The starting design is a nanobody (VHH) modelled against the CUB domain of the chicken (Gallus gallus) astacin-like metalloendopeptidase.

Target: CSTIIDAAFGSLKSANYPRNYSDNTNCVWLIRTRSRKISLHFRAFELRTTRGCQGDYVKVYDGSSKYSTVLMDKTCGSQIPTDVVSSSNLMLIEFVTDGADTASGFQATFTSA

Starting design: EVQLVESGGGLVQPGGSLRLSCAASGFTLGRYDMSWVRQAPGKGLEWIGRIFVVGLLDYNPSLKSLVTISRDNSKNTLYLQMNSLRAEDTATYYCARNDNNSDLMEYWGQGTTVTVSS

Predicted structure:
């Protein structure tokens, strides 16, 4: 469920969306555009709510690494997050789930800004 | 001090296979994107591919069918598996540590030489 997306625009979603995502998942998407900032827009977002989002979460980084600047910290629940904009042509999206109950997941689109 | 030491080069017959190793010291290999690069005699540098911190692999499209990059974080070692080697694959092979926020390769090894000859 991990991949590099080389495109000026596109979409990504949790596996099975709109059906429930799987437990024990660790997926990453690296969006890479030619030279422009990336704007990520969530169209749907429903992850199981846990304390501090320590169970199921989406996290977004400004770069290609989990050591890059965090653009959106661990996020869960049913509130659709606001748009996320990178500072460069790279954005890493991390989707992690634990062994507990799941929900319908998320769907997002991105464009080159 | 950051050091990268390549090994596993040598003479191999056409059609053969070879696995190169890159032993890292002075840093934790799995915390950096890592690249393989080669230089044929009298030619410029040719980027082979990269393994990202998160484990994604990015290959030069012209070499993708020839090579596989892997790492063993417990041994702090990067690998390059090469198959179906041809004379044109004769080169010095280098590993390099990338800057985590760019494509720049900051630290390089001394290289290991691969010769493909009958």
């Amino acid at each position: 469920c991990s991949t590099i997306i080389d495109a000026a625009f596109g979409s990504l979603k949790s596996a099975n969306y709109p059906r429930n995502y799987s437990d024990n998942t660790n997926c990453v998407w690296l969006i890479r555009t030619r030279s422009r900032k990336i704007s990520l827009h969530f169209r749907a977002f429903e992850l199981r709510t846990t304390r501090g989002c320590q169970g199921d979460y989406v996290k977004v980084y400004d770069g290609s690494s989990k050591y890059s600047t965090v653009l959106m910290d661990k996020t869960c629940g049913s509130q659709i997050p606001t748009d996320v904009v990178s500072s460069s042509n790279l954005m890493l999206i991390e989707f992690v789930t634990d062994g507990a109950d799941t929900a319908s997941g998320f769907q997002a689109t991105f464009t080159s800004a | 001090e950051v050091q990268l030491v390549e090994s596993g080069g040598g003479l191999v017959q056409p059609g053969g296979s070879l696995r190169l190793s890159c032993a890292a010291s002075g840093f934790t290999l799995g915390r950096y994107d890592m690249s393989w690069v080669r230089q044929a005699p009298g030619k410029g540098l040719e980027w082979i591919g990269r393994i990202f911190v998160v484990g994604l692999l990015d290959y030069n499209p012209s070499l993708k069918s020839l090579v596989t990059i892997s790492r063993d974080n417990s041994k702090n070692t990067l690998y390059l598996q090469m198959n179906s080697l041809r004379a044109e694959d004769t080169a010095t092979y280098y590993c390099a540590r990338n800057d985590n926020n760019s494509d720049l390769m900051e630290y390089w090894g001394q290289g290991t030489t691969v010769t493909v000859s009958s």

Every structure and binding outcome described here is computed, not measured. Residues are numbered sequentially along each chain, not by an antibody scheme.

The binder sits mainly on its CDR2, where F52, V54 and L56 cover a hydrophobic patch formed by the target's strand residues I4, V28, L30 and L92. Binder D58 makes a salt bridge with target R32, which also lies near the like charge of binder R50. Along a neighbouring target loop, binder R31 and V53 rest against Y67, and binder D33 hydrogen-bonds to S64.

Following L56Y and D58Y, predicted binding to the target is reduced. In the parent, the best design so far, L56 touches target S2, T3, I4 and V28, while D58 meets I4 and pairs with R32. The variant has no reliable pose. Losing the salt bridge or crowding the leucine's site could each be responsible.

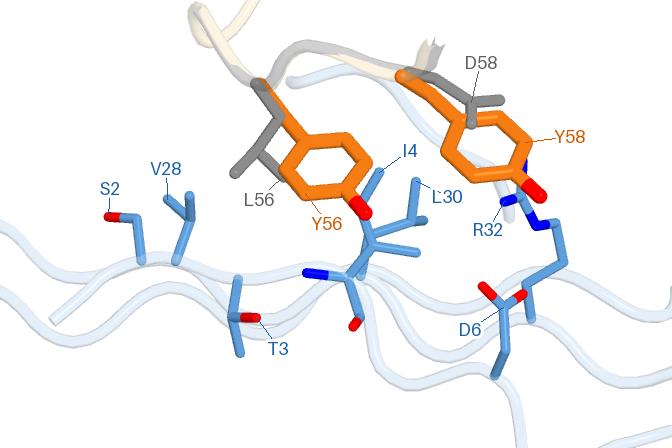
L56Y and D58Y laid onto the parent's pose near target I4, V28 and R32, with old side chains gray, new ones orange and target residues blue. In every panel, a dashed line is a polar contact in that particular model; the text goes by what most predictions agree on, which may be fewer bonds.

Introduced into the starting design, F52M is a predicted setback for binding. The phenylalanine lies against target I4, L30 and S64, and with methionine the binder's placement becomes uncertain. A flexible chain probably cannot reproduce the ring's broad, rigid face, although both are hydrophobic.

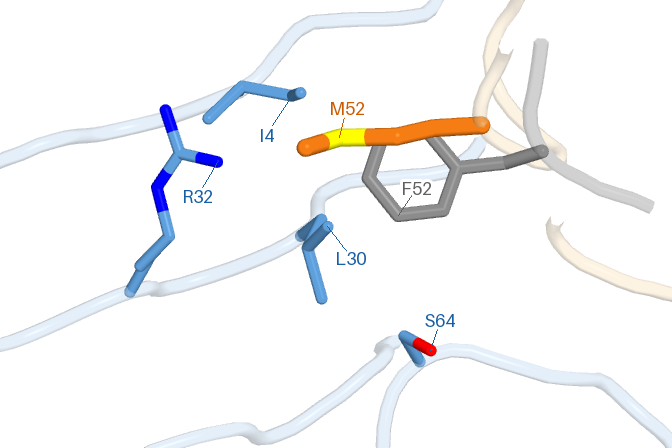
F52M beside target I4, L30, R32 and S64.

As a result of R31F, modelled affinity drops. The CDR1 arginine leans on target Y67, and the variant finds no dependable fit. Phenylalanine could in principle stack with tyrosine, so the loss suggests that polar groups matter here.

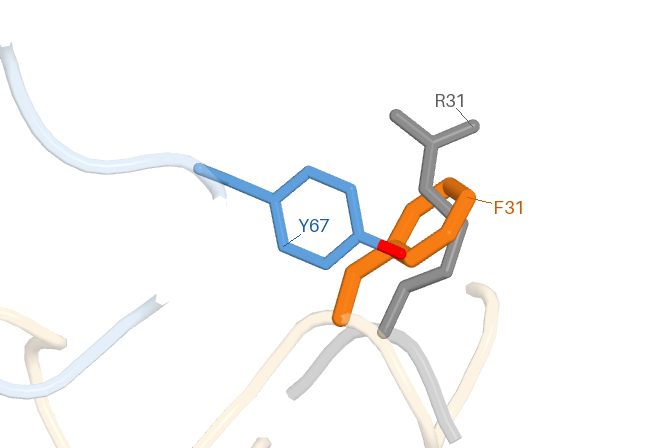
R31F beside target Y67.

Following D33H and N101S, computed binding is weaker. D33 hydrogen-bonds to target S64 in the parent, whereas N101 in CDR3 has no consistent partner. The variant cannot be placed with confidence. Disruption of the S64 bond is a plausible cause, but the two mutations are not separated.

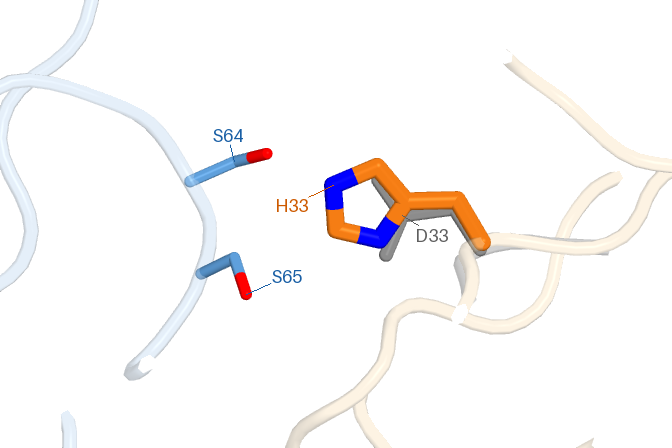
D33H laid onto the parent's pose near target S64 and S65.

In this binder, V54D is a setback for predicted binding. Valine nestles against target V28, K66 and L92, and aspartate leaves the binder's position unresolved. Despite the nearby lysine, stripping water from a carboxylate beside hydrophobic side chains is probably too costly.

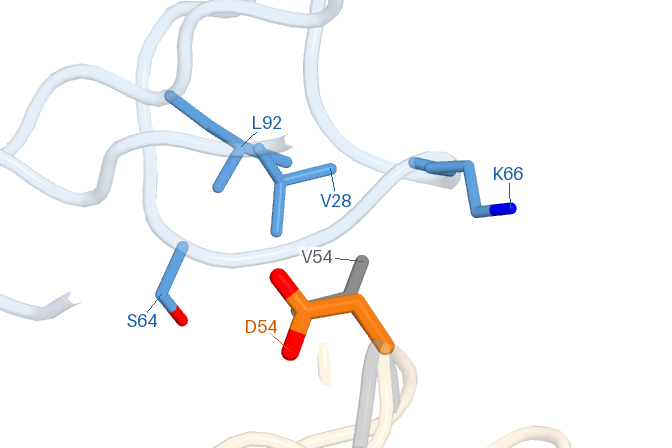
V54D laid onto the parent's pose near target V28, K66 and L92.

As a result of F52H and V54A, expected affinity falls. The parent's residues together cover target I4, V28, L30 and L92, and no convincing complex emerges without them. Histidine is more polar and alanine smaller, so either may leave the patch poorly covered.

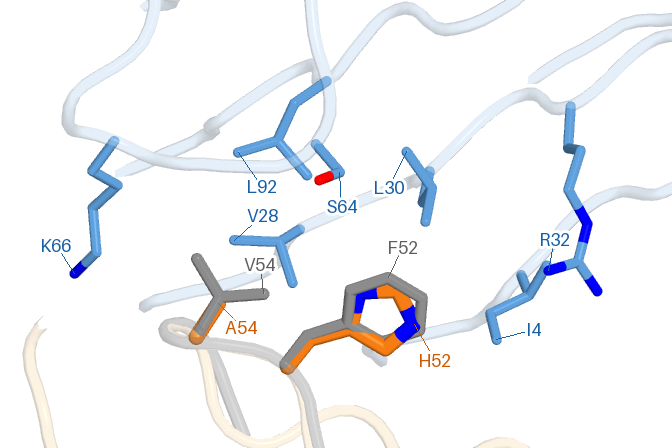
F52H and V54A laid onto the parent's pose near target I4, V28, L30 and L92.

Following F52N, modelled binding is reduced. The ring's contacts with target I4, L30 and S64 give way to an uncertain pose. Asparagine is short and polar, and the result, like that for methionine, suggests a need for a large, flat, nonpolar surface.

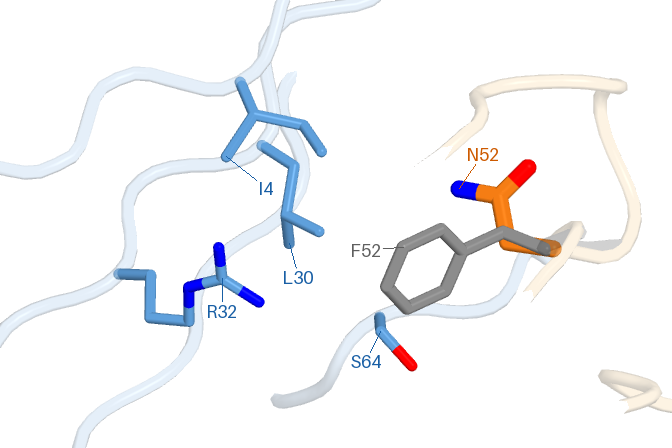
F52N laid onto the parent's pose near target I4, L30 and S64.

Introduced together, R31D and N100G set predicted binding back. In the parent, R31 lies against target Y67 and N100 only grazes S64; the variant has no well-defined position. Aspartate may be too short to cover the tyrosine, and glycine may loosen CDR3.

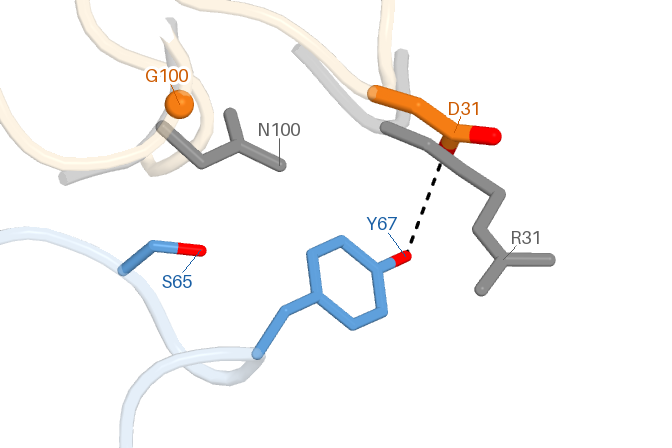
R31D and N100G with target S65 and Y67.

As a result of L56I, computed affinity decreases. Leucine spans target S2, T3, I4 and V28, but its isomer yields no trustworthy pose. Since size and hydrophobicity hardly change, shape is the likely issue: isoleucine branches closer to the backbone.

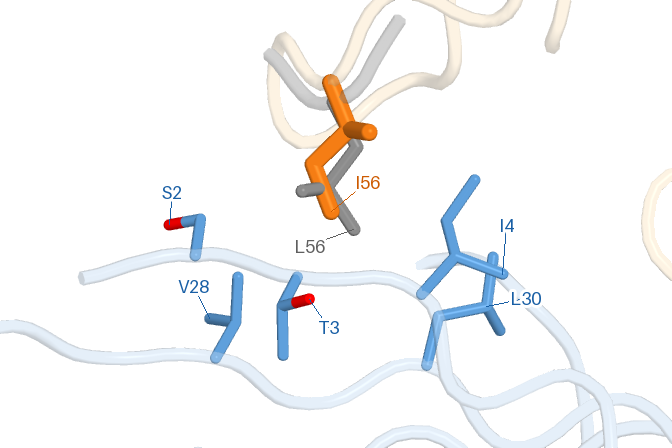
L56I beside target S2, T3, I4 and V28.

Following F52E and V54N, predicted binding declines. Hydrophobic contacts with target I4, V28, L30 and L92 are present in the parent, while the variant's placement is doubtful. A charge and an amide probably find too few polar partners on this patch to make up for the water they shed.

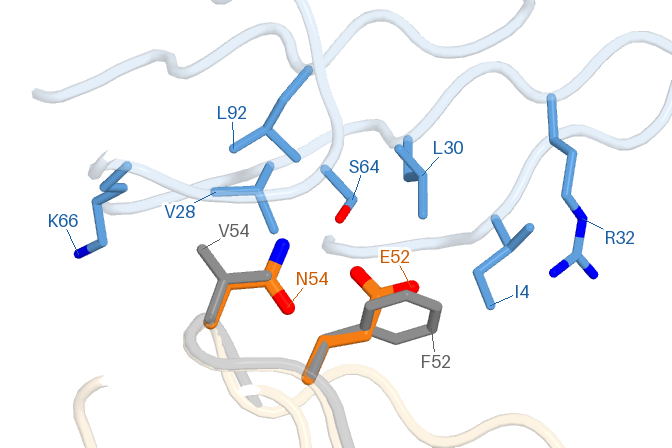
F52E and V54N laid onto the parent's pose near target I4, V28, L30 and L92.

Introduced into the starting design, R31H is a predicted improvement for binding. Histidine keeps the arginine's contact with target Y67 and adds a hydrogen bond to it. Its ring offers a flat face along with polar nitrogens, which may explain why it fares better than phenylalanine. This variant becomes the parent.

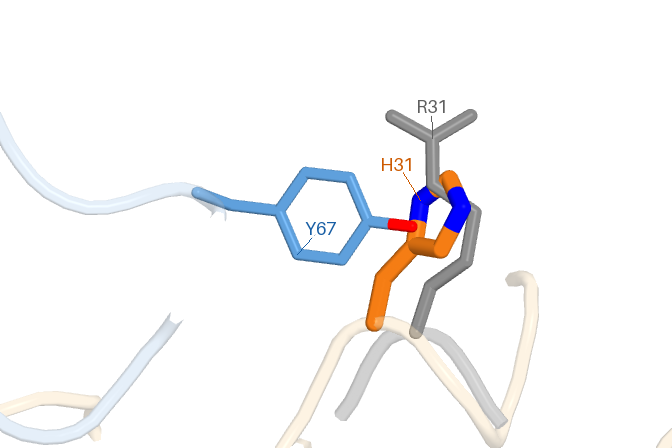
R31H beside target Y67.

As a result of D103P, modelled affinity is essentially neither gained nor lost. Neither residue at this CDR3 position keeps contact with the target, which may be why removing the charge and restricting the backbone matter little. The mutation is not carried forward.

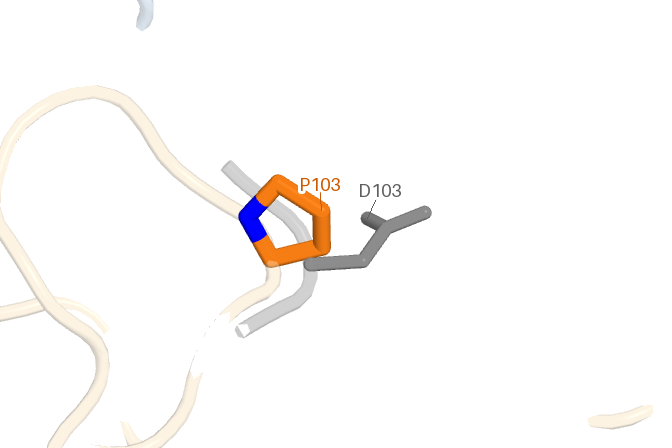
D103P, with no target residue close enough to be drawn.

Following V53L, computed binding is sharply reduced. In the current parent, valine fits against target S65 and Y67; with leucine, the binder has no reliable pose. The longer side chain may crowd this target loop.

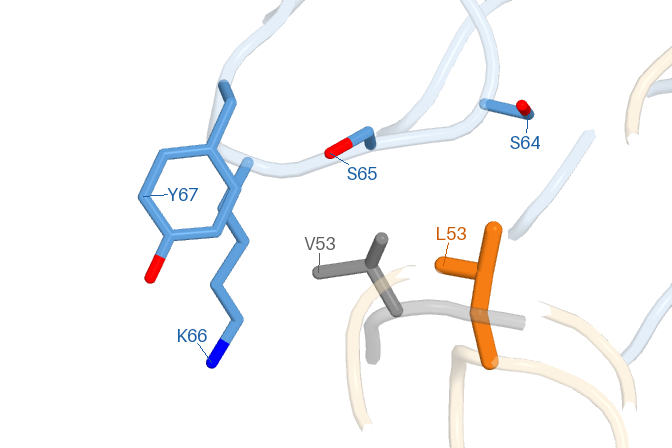
V53L beside target S64, S65, K66 and Y67.

In the same parent, R50P is a major setback for predicted binding. R50 sits close to target R32, so removing its charge might ease a repulsion, yet the variant cannot be positioned with confidence. Proline lacks a backbone amide hydrogen and may distort the strand leading into the CDR2 contacts, so the result says little about charge alone.

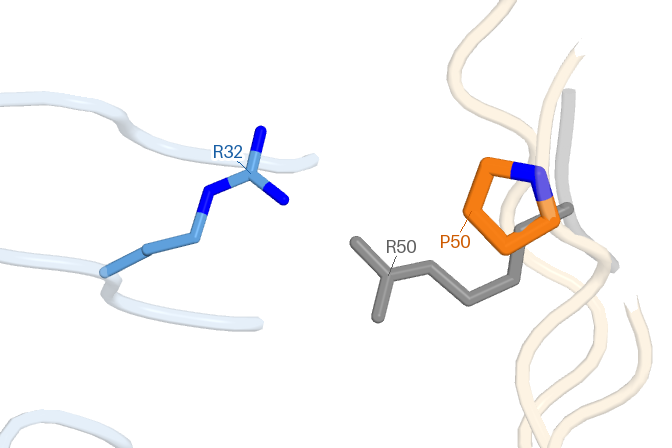
R50P laid onto the parent's pose near target R32.

As a result of D99Y and L104E, a great deal of predicted affinity is gained. Neither position holds a contact with the target before or after, but binder N101 now reaches target L90. In this variant N101 also touches G63 and hydrogen-bonds to the backbone of S64. The effect is presumably indirect, perhaps a reshaping of CDR3, and cannot be assigned to either mutation alone. Both join R31H in the new parent.

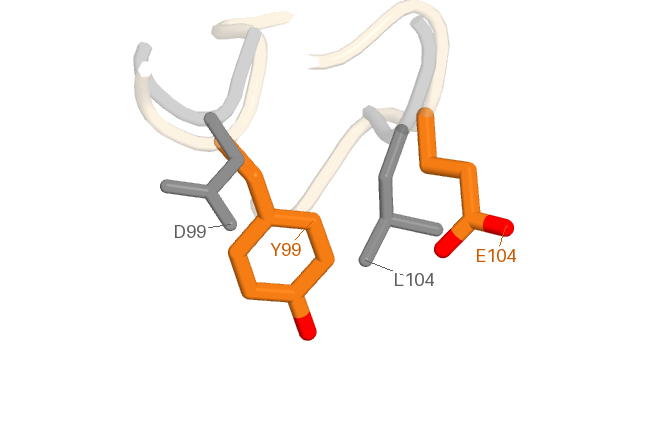
D99Y and L104E, with no target residue close enough to be drawn.

Following N98D and N101Y, modelled binding is greatly reduced. Position 98 has no lasting target contact in either form. Tyrosine at 101 still meets target L90 but loses the G63 contact and the S64 backbone hydrogen bond. That loss is a likely cause, though N98D may contribute through the shape of CDR3.

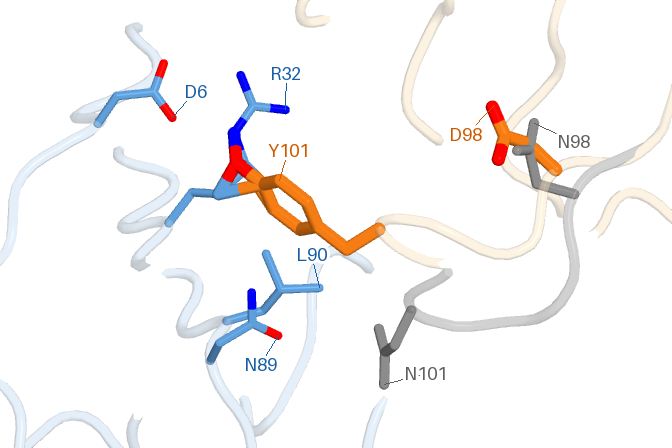
N101Y and N98D, with the parent laid onto the new pose, near target D6, R32, N89 and L90.

Introduced into this parent, F52N and L56Y are a severe setback for predicted binding. Before the change, F52 rests on target I4, L30 and S64, and L56 on target S2, T3, I4 and V28; afterwards the pose is uncertain. F52N is already unfavorable alone in the starting design, so the added CDR3 contacts apparently cannot make up for a disturbed CDR2. What the bulkier tyrosine contributes is unclear.

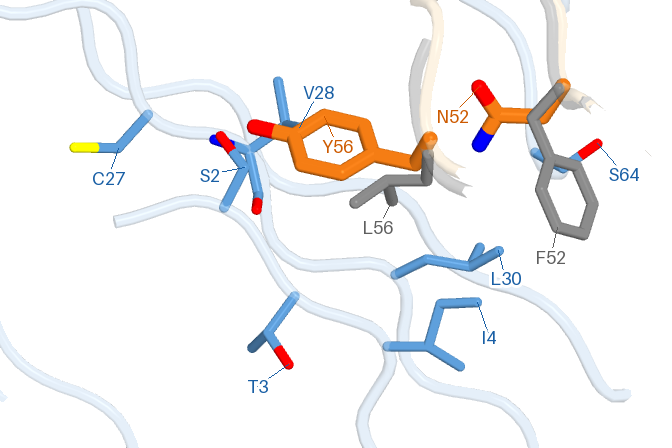
L56Y and F52N laid onto the parent's pose near target I4, V28, L30 and S64.

As a result of N101H, much of the computed affinity is lost. Histidine keeps target G63 and reaches S68, but gives up L90 and the bond to the S64 backbone. Both ring replacements at 101 lose that bond, suggesting that asparagine's compact amide has the geometry it requires.

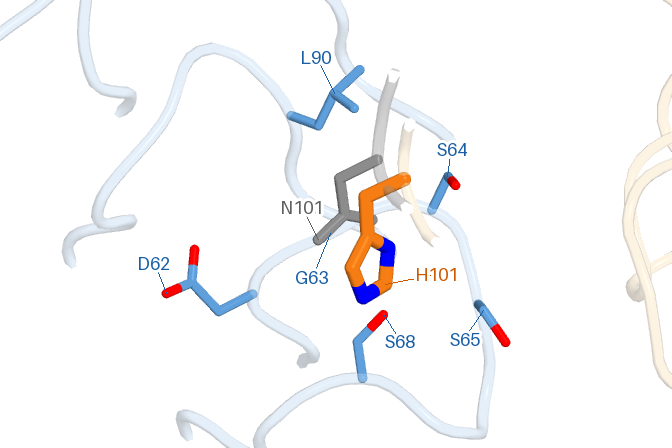
N101H beside target G63, S64, S68 and L90.

Following D33N and L56M, expected binding is far weaker. The parent's D33 bonds to target S64 and its L56 lies across target S2, T3, I4 and V28, whereas the variant settles into no clear pose. A neutral amide may accept the hydrogen bond less well, and methionine may fit less snugly; their shares are unknown.

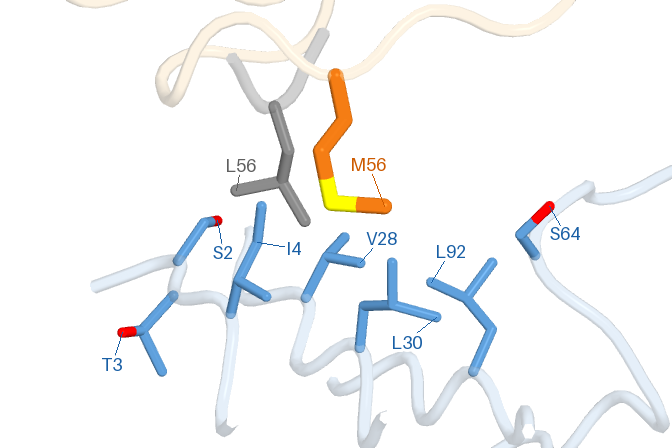
L56M beside target S2, T3, I4 and V28.

The best design overall carries R31H, D99Y and L104E. It is predicted to bind far better than the starting design, and its interface is modelled with moderate confidence.

Final design: EVQLVESGGGLVQPGGSLRLSCAASGFTLGHYDMSWVRQAPGKGLEWIGRIFVVGLLDYNPSLKSLVTISRDNSKNTLYLQMNSLRAEDTATYYCARNYNNSDEMEYWGQGTTVTVSS

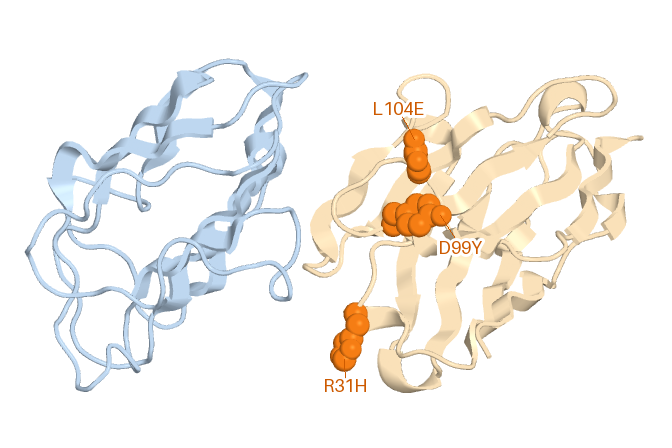
The whole final complex, with the target pale blue, the binder pale orange and the side chains of H31, Y99 and E104 as orange spheres.

Against this target, the predictions favor a closely fitted, nonpolar CDR2 over the patch of I4, V28, L30 and L92: phenylalanine at binder position 52, valine at 54 and leucine at 56, with D58 alongside to pair with target R32. Along the target loop they favor a small valine at 53 and a set of hydrogen bonds, from H31 to target Y67, from D33 to target S64 and from N101 to that serine's backbone. The case for D33 and D58 is less direct, since neither is mutated alone. Y99 and E104 are favored as a pair, probably because they help CDR3 bring N101 to the target.

The predictions argue against polar or charged side chains on the hydrophobic patch, rings at 101, phenylalanine at 31 and proline at 50. Even the conservative F52M, V53L and L56I weaken modelled binding, so this surface appears to need the particular shape of each side chain as well as its hydrophobicity.